Interviewer: Which surface of the target does this nanobody cover?

Designer: The target is a 4Fe-4S Mo/W bis-MGD-type domain-containing protein, and the binder covers a patch where a helix meets strands and loops. Hydrophobic side chains lie there among glutamates and exposed backbone. Every structure and every effect on binding here is computed, not measured.

Interviewer: The target sequence is: MTVYKFTCIICPLSCDIEVKVENGEIKEIKGYTCPRGKEWAIEEIKNPKRVVMSVIKVKNGNMPTVSVKTTKPIPKTKIPELMKLLAEIEVEAPIKVGQIILENPLGLDTKIVATREVERA

The starting binder is: EVQLLESGGGLVQPGGSLRLSCAASGRSIKLFDLAWFRQAPGKERELVSEIKYYGRTNYADSVKGRFTISRDNSKNTLYLQMNSLKPEDTAVYYCNAKYVILYPGPNYWGQGTLVTVSS

Structure prediction before any mutation:
């Protein structure tokens, strides 16, 4: 049995929610005071999300690649598909820090942005 | 670097159907948002339908339920199935492809194909 603990960000009360999970099933949820906090805690367990960092190929740059990240967390289960997509992309230098490379990768609610500068060679 | 060639236009009676095709060459359309636009005589070009590179579609209200956009990345082709055609659908229909990497990405247009809906 695994116990997950969250501080709810939905409710102004900032409830300390505990979720007990056994054999992949939610057995008990306590500490919430509203249904939205309960639903949020369930979703966090069922659909974990991560900010992803990676690199993209650069054409005609002083470096062959540029580092990138997602601006928002994406479902962990989507990371393999995202990596495949990013591997197919090549961008033309120059690239500025914060430059949006791709909006809504795979239709997800996030953006791919550059985290470093790459100048034209 | 991308050339777009529309086909399938013609004369059809009201209530009829046509299927437009847009063949792309030069590059794969895999990372392009694709769209159909139309321009009737004396009017501005308007969006008819679009299909995002990840598959989501949108339709103008005037064609919703009657037109279906689709794409086949393996054949490098965009389609528009037009059913229940009306005289107001008469226009030159244009294929559009917009590269999704780096804003603003390259934007490409076809030469257009004429659709006439007349009794």
């Amino acid at each position: 049995m695994t116990v997950y603990k969250f501080t709810c960000i939905i409710c102004p009360l900032s409830c300390d929610i505990e979720v007990k999970v056994e054999n992949g099933e939610i057995k008990e949820i306590k500490g919430y005071t509203c249904p939205r906090g309960k639903e949020w805690a369930i979703e966090e367990i069922k659909n974990p999300k991560r900010v992803v960092m990676s690199v993209i190929k650069v054409k005609n740059g002083n470096m062959p690649t540029v580092s990138v990240k997602t601006t928002k967390p994406i479902p962990k289960t989507k990371i393999p598909e995202l990596m495949k997509l990013l591997a197919e992309i090549e961008v033309e230098a120059p690239i500025k820090v914060g430059q949006i490379i791709l909006e809504n990768p795979l239709g997800l609610d996030t953006k791919i942005v550059a985290t470093r500068e790459v100048e034209r060679a | 670097e991308v050339q777009l060639l529309e086909s399938g236009g013609g004369l059809v009676q009201p209530g009829g159907s046509l299927r437009l095709s847009c063949a792309a060459s030069g590059r794969s359309i895999k990372l392009f948002d694709l769209a159909w636009f139309r321009q009737a005589p004396g009017k501005e070009r308007e969006l008819v339908s679009e299909i995002k590179y990840y598959g989501r579609t949108n339709y103008a209200d005037s064609v919703k339920g009657r037109f279906t956009i689709s794409r086949d990345n393996s054949k490098n082709t965009l389609y528009l199935q037009m059913n229940s055609l009306k005289p107001e659908d008469t226009a030159v229909y244009y294929c559009n492809a917009k590269y999704v990497i780096l804003y603003p990405g390259p934007n490409y247009w076809g030469q257009g194909t004429l659709v006439t809906v007349s009794s």

How do they meet?

Designer: With each chain numbered sequentially, not by an antibody scheme, Lys30 in the binder's CDR1 loop forms a salt bridge with target Glu88. In CDR2, Tyr53 and Tyr54 lie along the target stretch from Leu102 to Gly107. CDR3 adds hydrophobic packing and a backbone hydrogen bond from its Leu102 to target Ile101. This design is our baseline until a variant improves on it and takes its place.

Interviewer: True or false: methionine in place of binder Tyr53 would boost predicted affinity.

Designer: False; predicted affinity falls sharply. Tyr53 rests against target Leu102 and hydrogen bonds to the backbone of target Asn104 and Leu106. Methionine has neither the ring nor the hydroxyl, which may explain the loss, but the variant has no reliable pose to inspect.

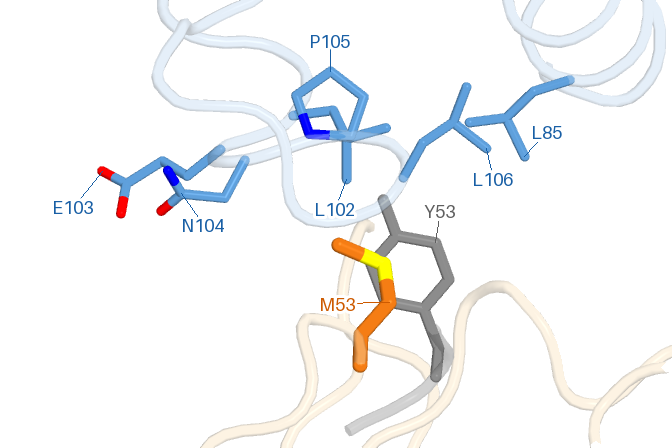
Methionine in place of binder Tyr53 near target Leu102, Asn104 and Leu106, with the old side chain gray, the new one orange and target residues blue. Dashes in these pictures mark polar contacts in a single prediction; some don't hold up in repeat predictions, and the text doesn't count them.

Interviewer: How would you describe the impact of glutamate in place of binder Lys30?

Designer: Negative, according to the prediction. The substitution removes the positive partner of target Glu88 and could set two negative charges side by side. That is an inference, since the new placement is uncertain.

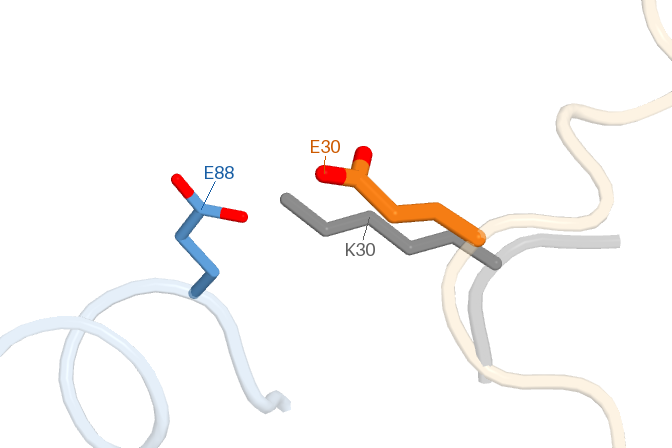
Glutamate in place of binder Lys30, with target Glu88.

Interviewer: Is it true that phenylalanine in place of binder Tyr53, with isoleucine in place of binder Leu102, would leave modelled binding unaffected?

Designer: No, it is predicted to drop a long way. Phenylalanine lacks the tyrosine's hydroxyl, and isoleucine branches differently from the leucine that nestles against target Val91, Ile95, Gln99 and Ile101. No trustworthy pose emerges, and the two effects cannot be separated.

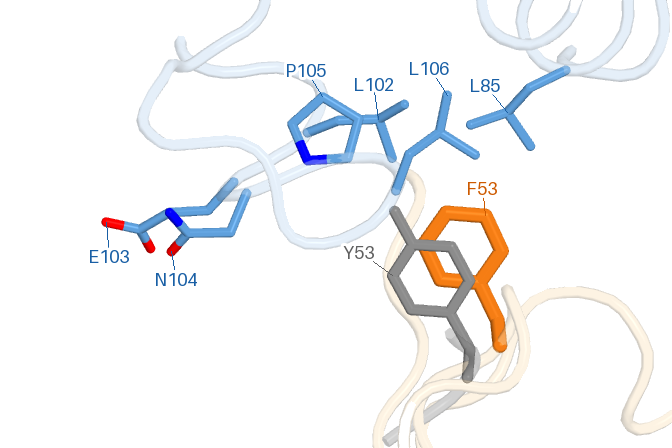
Phenylalanine in place of binder Tyr53, with target Leu102, Asn104 and Leu106.

Interviewer: True or false: glycine in place of binder Tyr53 would raise computed affinity.

Designer: False; computed affinity goes down steeply. Glycine leaves no side chain to cover target Leu102 or reach the nearby backbone, and it may loosen the loop too. Where this variant sits is unresolved.

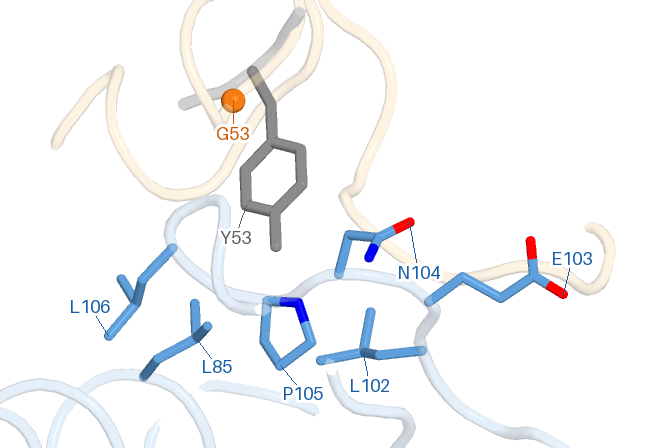
Glycine in place of binder Tyr53, with target Leu85 and Leu102 through Leu106.

Interviewer: What is the impact of phenylalanine in place of binder Leu31, together with valine in place of binder Ile101?

Designer: Positive in the prediction, and both carry forward into the baseline. Leu31 only grazes target Leu85 and Ile89, whereas Phe31 presses against them and Glu88. Valine touches target Ile89 and Leu102 more lightly than isoleucine does. Binder Tyr53 trades its bond to the backbone of target Leu106 for one to Glu103, while binder Tyr54 and Val100 lose some packing. The ring plausibly fills spare room by the helix, but neither substitution can take the credit alone.

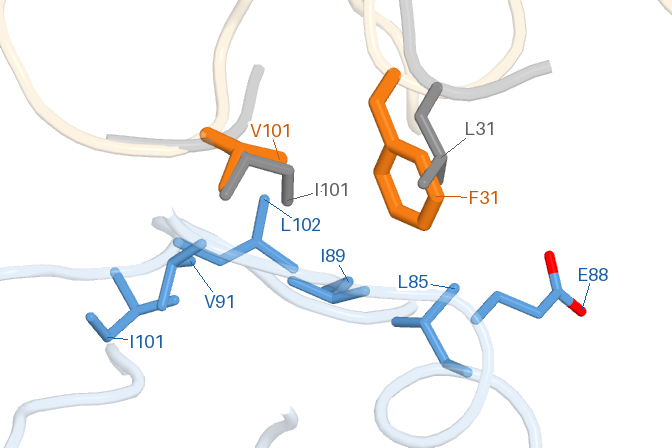
Phenylalanine in place of binder Leu31 and valine in place of binder Ile101, with target Leu85, Glu88, Ile89 and Leu102.

Interviewer: Would phenylalanine in place of binder Tyr53, on its own, leave predicted binding unaffected?

Designer: No, binding is expected to drop. The ring still meets target Leu102, but loses its packing against Glu103 and the hydrogen bonds to the backbone of Glu103 and Asn104. Contacts gained elsewhere, including a backbone bond from binder Tyr103 to target Ile100, do not compensate. Since only the hydroxyl is removed, its bonds probably matter.

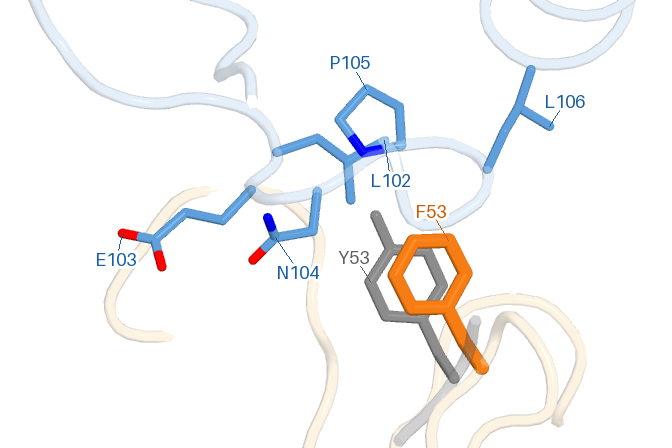
Phenylalanine in place of binder Tyr53, with target Leu102, Glu103 and Asn104.

Interviewer: True or false: phenylalanine in place of binder Lys30, plus tryptophan in place of binder Phe31, would boost modelled affinity.

Designer: False; modelled affinity goes down. Phe30 leans on target Leu85 but gives up the salt bridge to Glu88. Trp31 keeps target Leu85 and Ile89 and reaches Leu102, yet it also leaves Glu88. Losing hold of that glutamate may be the cost, through either substitution or both.

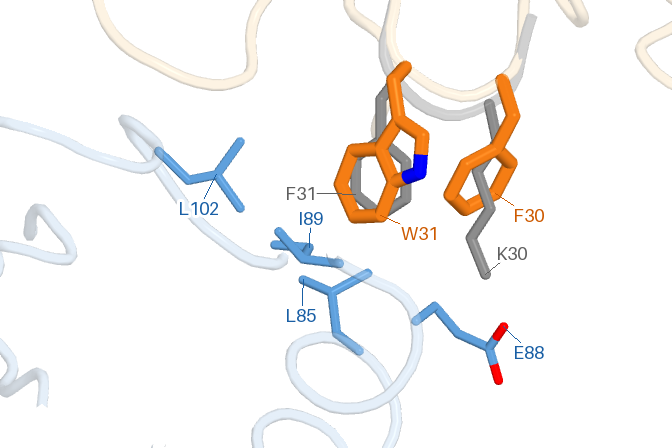
Phenylalanine in place of binder Lys30 and tryptophan in place of binder Phe31, with target Leu85, Glu88, Ile89 and Leu102.

Interviewer: How would you describe the impact of glutamate in place of binder Tyr103?

Designer: Positive, as computed, so it joins the baseline. The tyrosine only brushes target Gln99 and Ile100, so there is little to lose. The new glutamate, however, lies near the target's own Glu103, and like charges ordinarily repel. The contacts do not explain this gain.

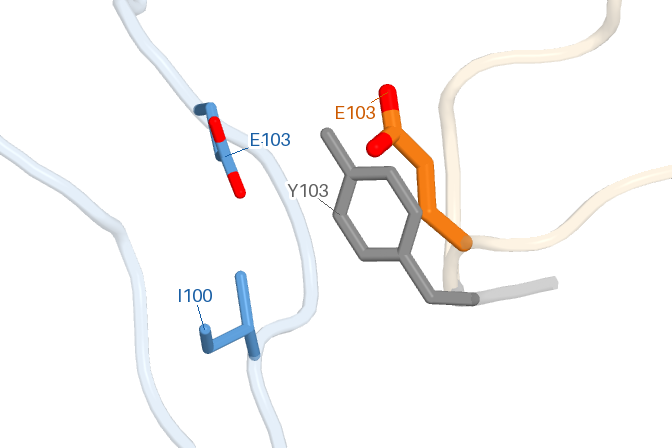
Glutamate in place of binder Tyr103, with target Ile100 and Glu103.

Interviewer: Is it true that tyrosine in place of binder Phe31, with leucine in place of binder Tyr54, would leave computed binding unchanged?

Designer: No, computed binding falls heavily. The binder shifts, and Tyr31 leaves target Ile89 and Leu102 for Glu81 and Lys84, hydrogen bonding to Glu81. Leu54 meets target Leu106 instead of Asn104 and Gly107. Binder Lys30 switches its salt bridge to target Glu81, binder Tyr53 loses target Leu102 and Glu103, and positive charges on the two chains come close. The new contacts appear to be a poor trade for the old.

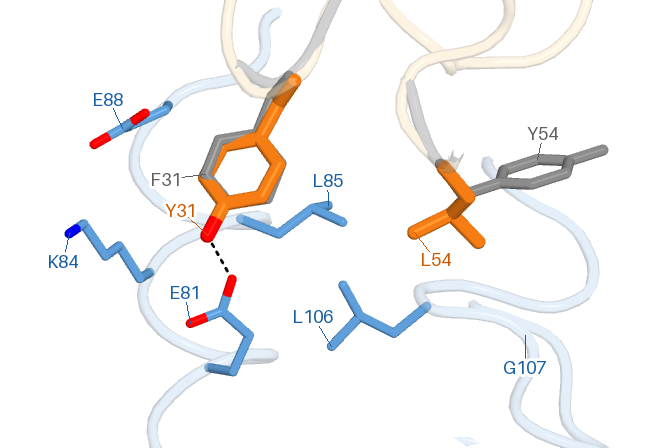
Tyrosine in place of binder Phe31 and leucine in place of binder Tyr54, with the old binder laid onto the new pose beside target Glu81, Lys84, Leu85 and Leu106.

Interviewer: True or false: isoleucine in place of binder Tyr54 would increase predicted affinity.

Designer: False; the predicted loss is large. Both side chains lie against target Asn104 and Gly107, so the contacts alone give no reason. Perhaps a flat ring covers the backbone around a glycine better than a branched side chain can.

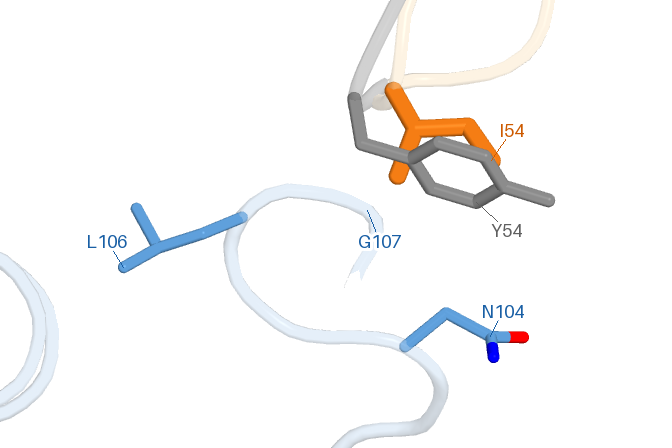
Isoleucine in place of binder Tyr54, with target Asn104, Leu106 and Gly107.

Interviewer: And the impact of phenylalanine in place of binder Tyr54?

Designer: Negligible, by the prediction, so tyrosine stays. Phenylalanine keeps the contacts with target Asn104 and Gly107. The hydroxyl seems dispensable here, unlike that of neighbouring binder Tyr53.

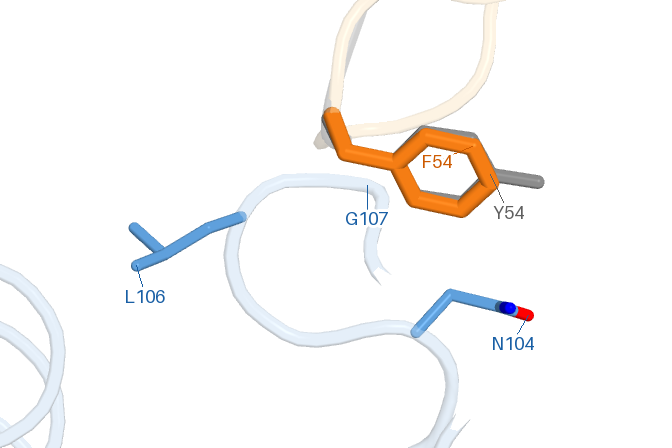
Phenylalanine in place of binder Tyr54, with target Asn104, Leu106 and Gly107.

Interviewer: Is it true that tyrosine in place of binder Phe31, alone, would leave modelled binding unaffected?

Designer: No, modelled binding drops. Tyr31 gains a hydrogen bond to target Glu88 but loses touch with target Leu102. Binder Tyr53 also gives up target Leu102, Glu103 and Asn104 for Leu85 and Leu106, and binder Lys30 nears target Lys84, a like charge. The added hydroxyl seems to disturb more than it contributes.

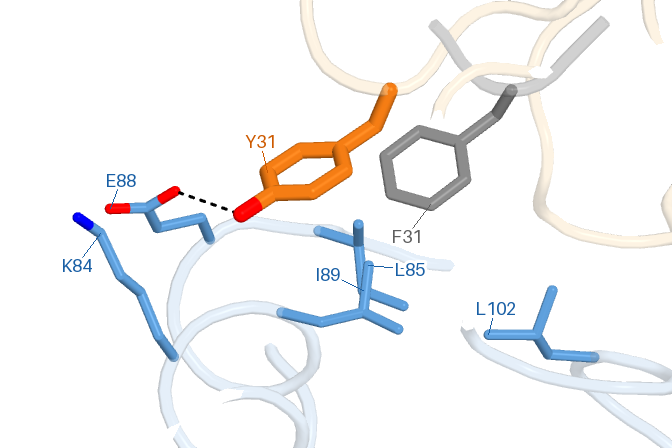
Tyrosine in place of binder Phe31, with target Lys84, Leu85, Glu88, Ile89 and Leu102.

Interviewer: True or false: tryptophan in place of binder Phe31, alone, would boost computed affinity.

Designer: False; computed affinity declines. Tryptophan retains target Leu85, Ile89 and Leu102 but no longer lies against Glu88. Even with binder Lys30 present, the larger ring appears to match this surface less well.

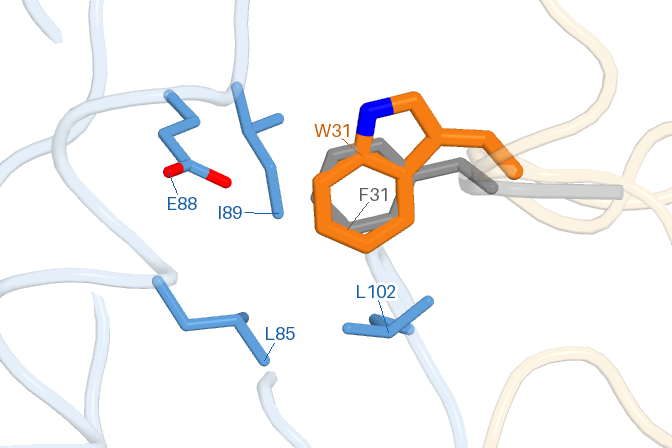
Tryptophan in place of binder Phe31, with target Leu85, Glu88, Ile89 and Leu102.

Interviewer: How would you describe the effect of tryptophan in place of binder Val101?

Designer: Strongly negative, in the prediction. In the current baseline, valine tucks against target Ile89. Tryptophan may be too bulky for that space, though without a dependable pose, crowding remains a guess.

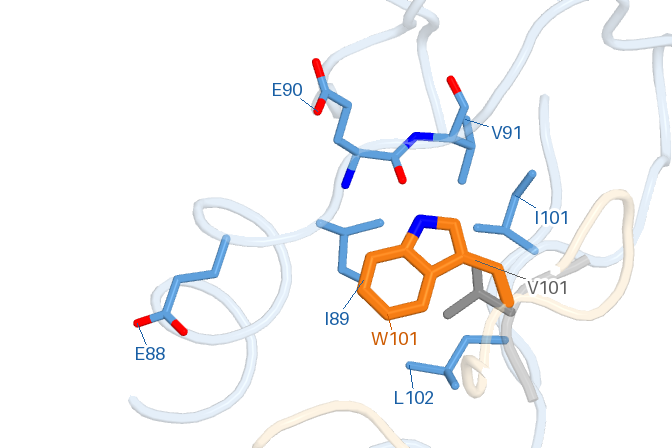
Tryptophan in place of binder Val101, with target Ile89, Val91, Ile101 and Leu102.

Interviewer: Would serine in place of binder Phe31, with glycine in place of binder Tyr53, leave predicted binding unchanged?

Designer: No, it is expected to be much weaker. The pair removes the ring covering target Leu85, Glu88 and Ile89 and the tyrosine bonded to the target backbone, both of which also touch target Leu102. Too little may remain to seat the binder, whose position is now uncertain.

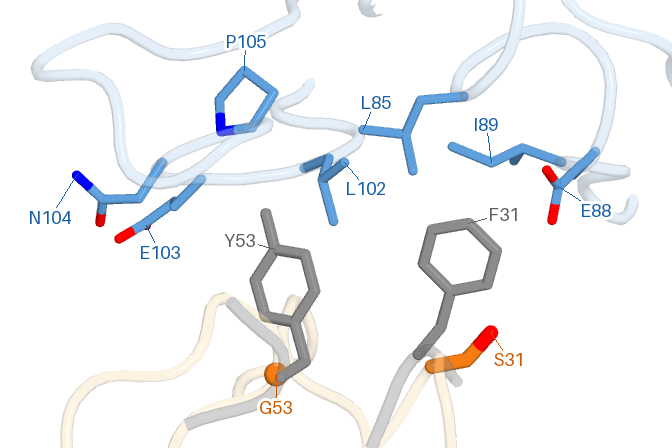
Serine in place of binder Phe31 and glycine in place of binder Tyr53, with the variant laid onto the earlier design's pose beside target Leu85, Ile89, Leu102 and Asn104.

Interviewer: True or false: isoleucine in place of binder Val101, plus histidine in place of binder Leu102, would raise modelled affinity.

Designer: False; modelled affinity goes down. The restored isoleucine reaches target Leu102 as well as Ile89. Histidine keeps the backbone bond to target Ile101 and hydrogen bonds to Gln99, but loses the leucine's packing against target Val91, Ile95, Gln99 and Ile101. That loss could be responsible, although neither substitution is isolated.

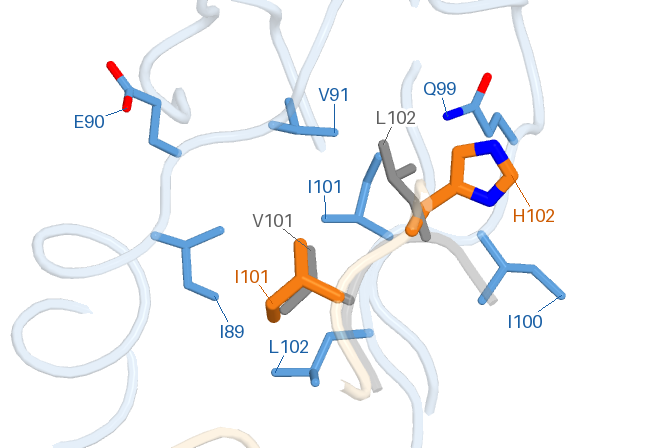
Isoleucine in place of binder Val101 and histidine in place of binder Leu102, with target Ile89, Val91, Gln99 and Ile101.

Interviewer: What impact would arginine in place of binder Tyr53 have?

Designer: A very negative one, as computed. Arginine can donate hydrogen bonds, but its flexible, charged side chain probably cannot mimic a ring that rests on target Leu102 while aiming a hydroxyl at the backbone. Its own contacts cannot be assigned with confidence.

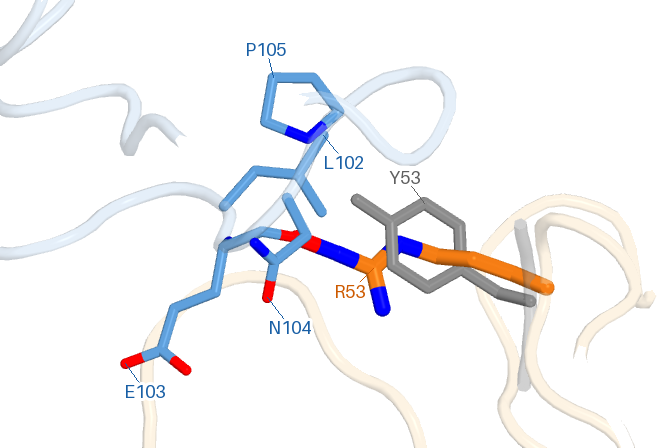
Arginine in place of binder Tyr53, with target Leu102, Glu103, Asn104 and Pro105.

Interviewer: Is it true that tryptophan in place of binder Tyr54 would leave predicted binding unaffected?

Designer: Yes, predicted binding is essentially unaffected, and the baseline keeps tyrosine. Tryptophan covers the same target residues, Asn104 and Gly107. With all three aromatics comparable and isoleucine far behind, a flat face looks like the requirement.

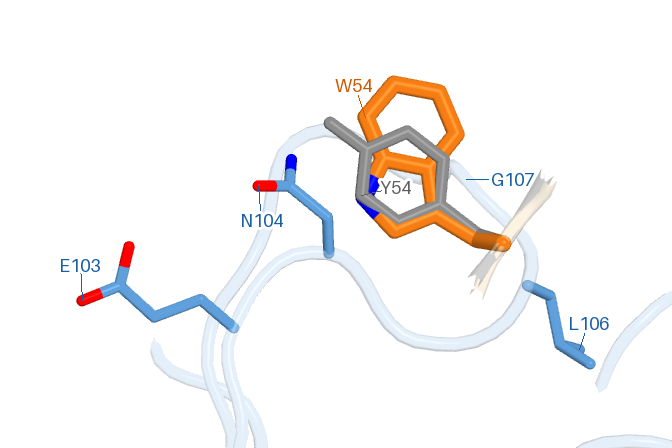
Tryptophan in place of binder Tyr54, with target Glu103, Asn104, Leu106 and Gly107.

Interviewer: True or false: glutamine in place of binder Leu102 would boost computed affinity.

Designer: True, computed affinity goes up, and the substitution is kept. Glutamine gives up packing against target Ile95, Gln99 and Ile101, but retains Val91 and the backbone bond to Ile101. It also lies along target Glu92 and hydrogen bonds to its backbone. Histidine is polar too, so the benefit may come from glutamine reaching that backbone while still touching Val91.

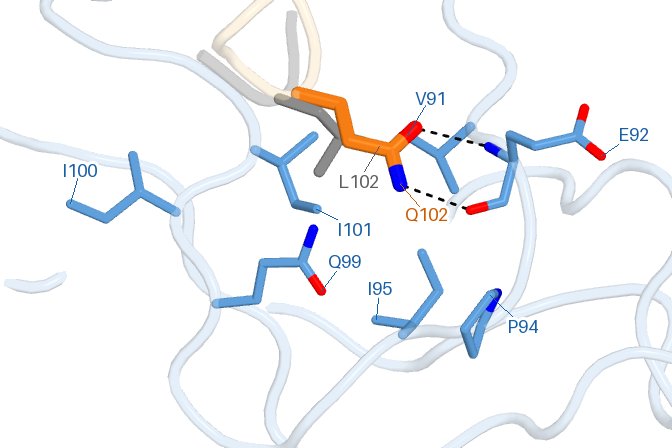
Glutamine in place of binder Leu102, with target Val91, Glu92, Ile95 and Ile101.

Interviewer: Which design comes out best overall?

Designer: The one with phenylalanine in place of Leu31, valine in place of Ile101, glutamine in place of Leu102 and glutamate in place of Tyr103. It is predicted to bind far better than the start, and its interface is modelled with confidence.

Its sequence is: EVQLLESGGGLVQPGGSLRLSCAASGRSIKFFDLAWFRQAPGKERELVSEIKYYGRTNYADSVKGRFTISRDNSKNTLYLQMNSLKPEDTAVYYCNAKYVVQEPGPNYWGQGTLVTVSS

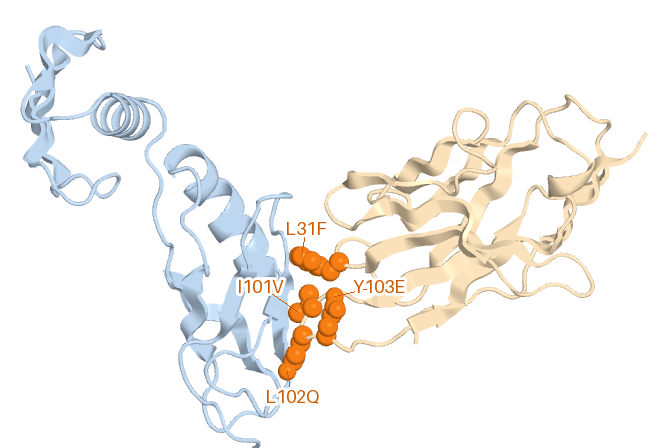
The whole final complex, with the target pale blue, the binder pale orange and the side chains that differ from the start as orange spheres.

Interviewer: So what does this target want from a binder?

Designer: By the helix, the predictions favor lysine at binder position 30, paired with target Glu88, and phenylalanine at 31, covering target Leu85 and Ile89. In CDR2 they favor tyrosine specifically at 53, with its ring on target Leu102 and its hydroxyl available to the backbone, while tyrosine, phenylalanine or tryptophan serves at 54.

In CDR3 they favor a compact hydrophobic residue at 101 and glutamine at 102, which bonds to the backbone of target Glu92 and Ile101. Glutamate is preferred to tyrosine at binder position 103, for reasons that remain unclear.

They argue against reversing the binder's charge at 30, adding a hydroxyl or a larger ring at 31, replacing Tyr53, putting a branched aliphatic side chain at 54, or placing something as bulky as tryptophan at 101.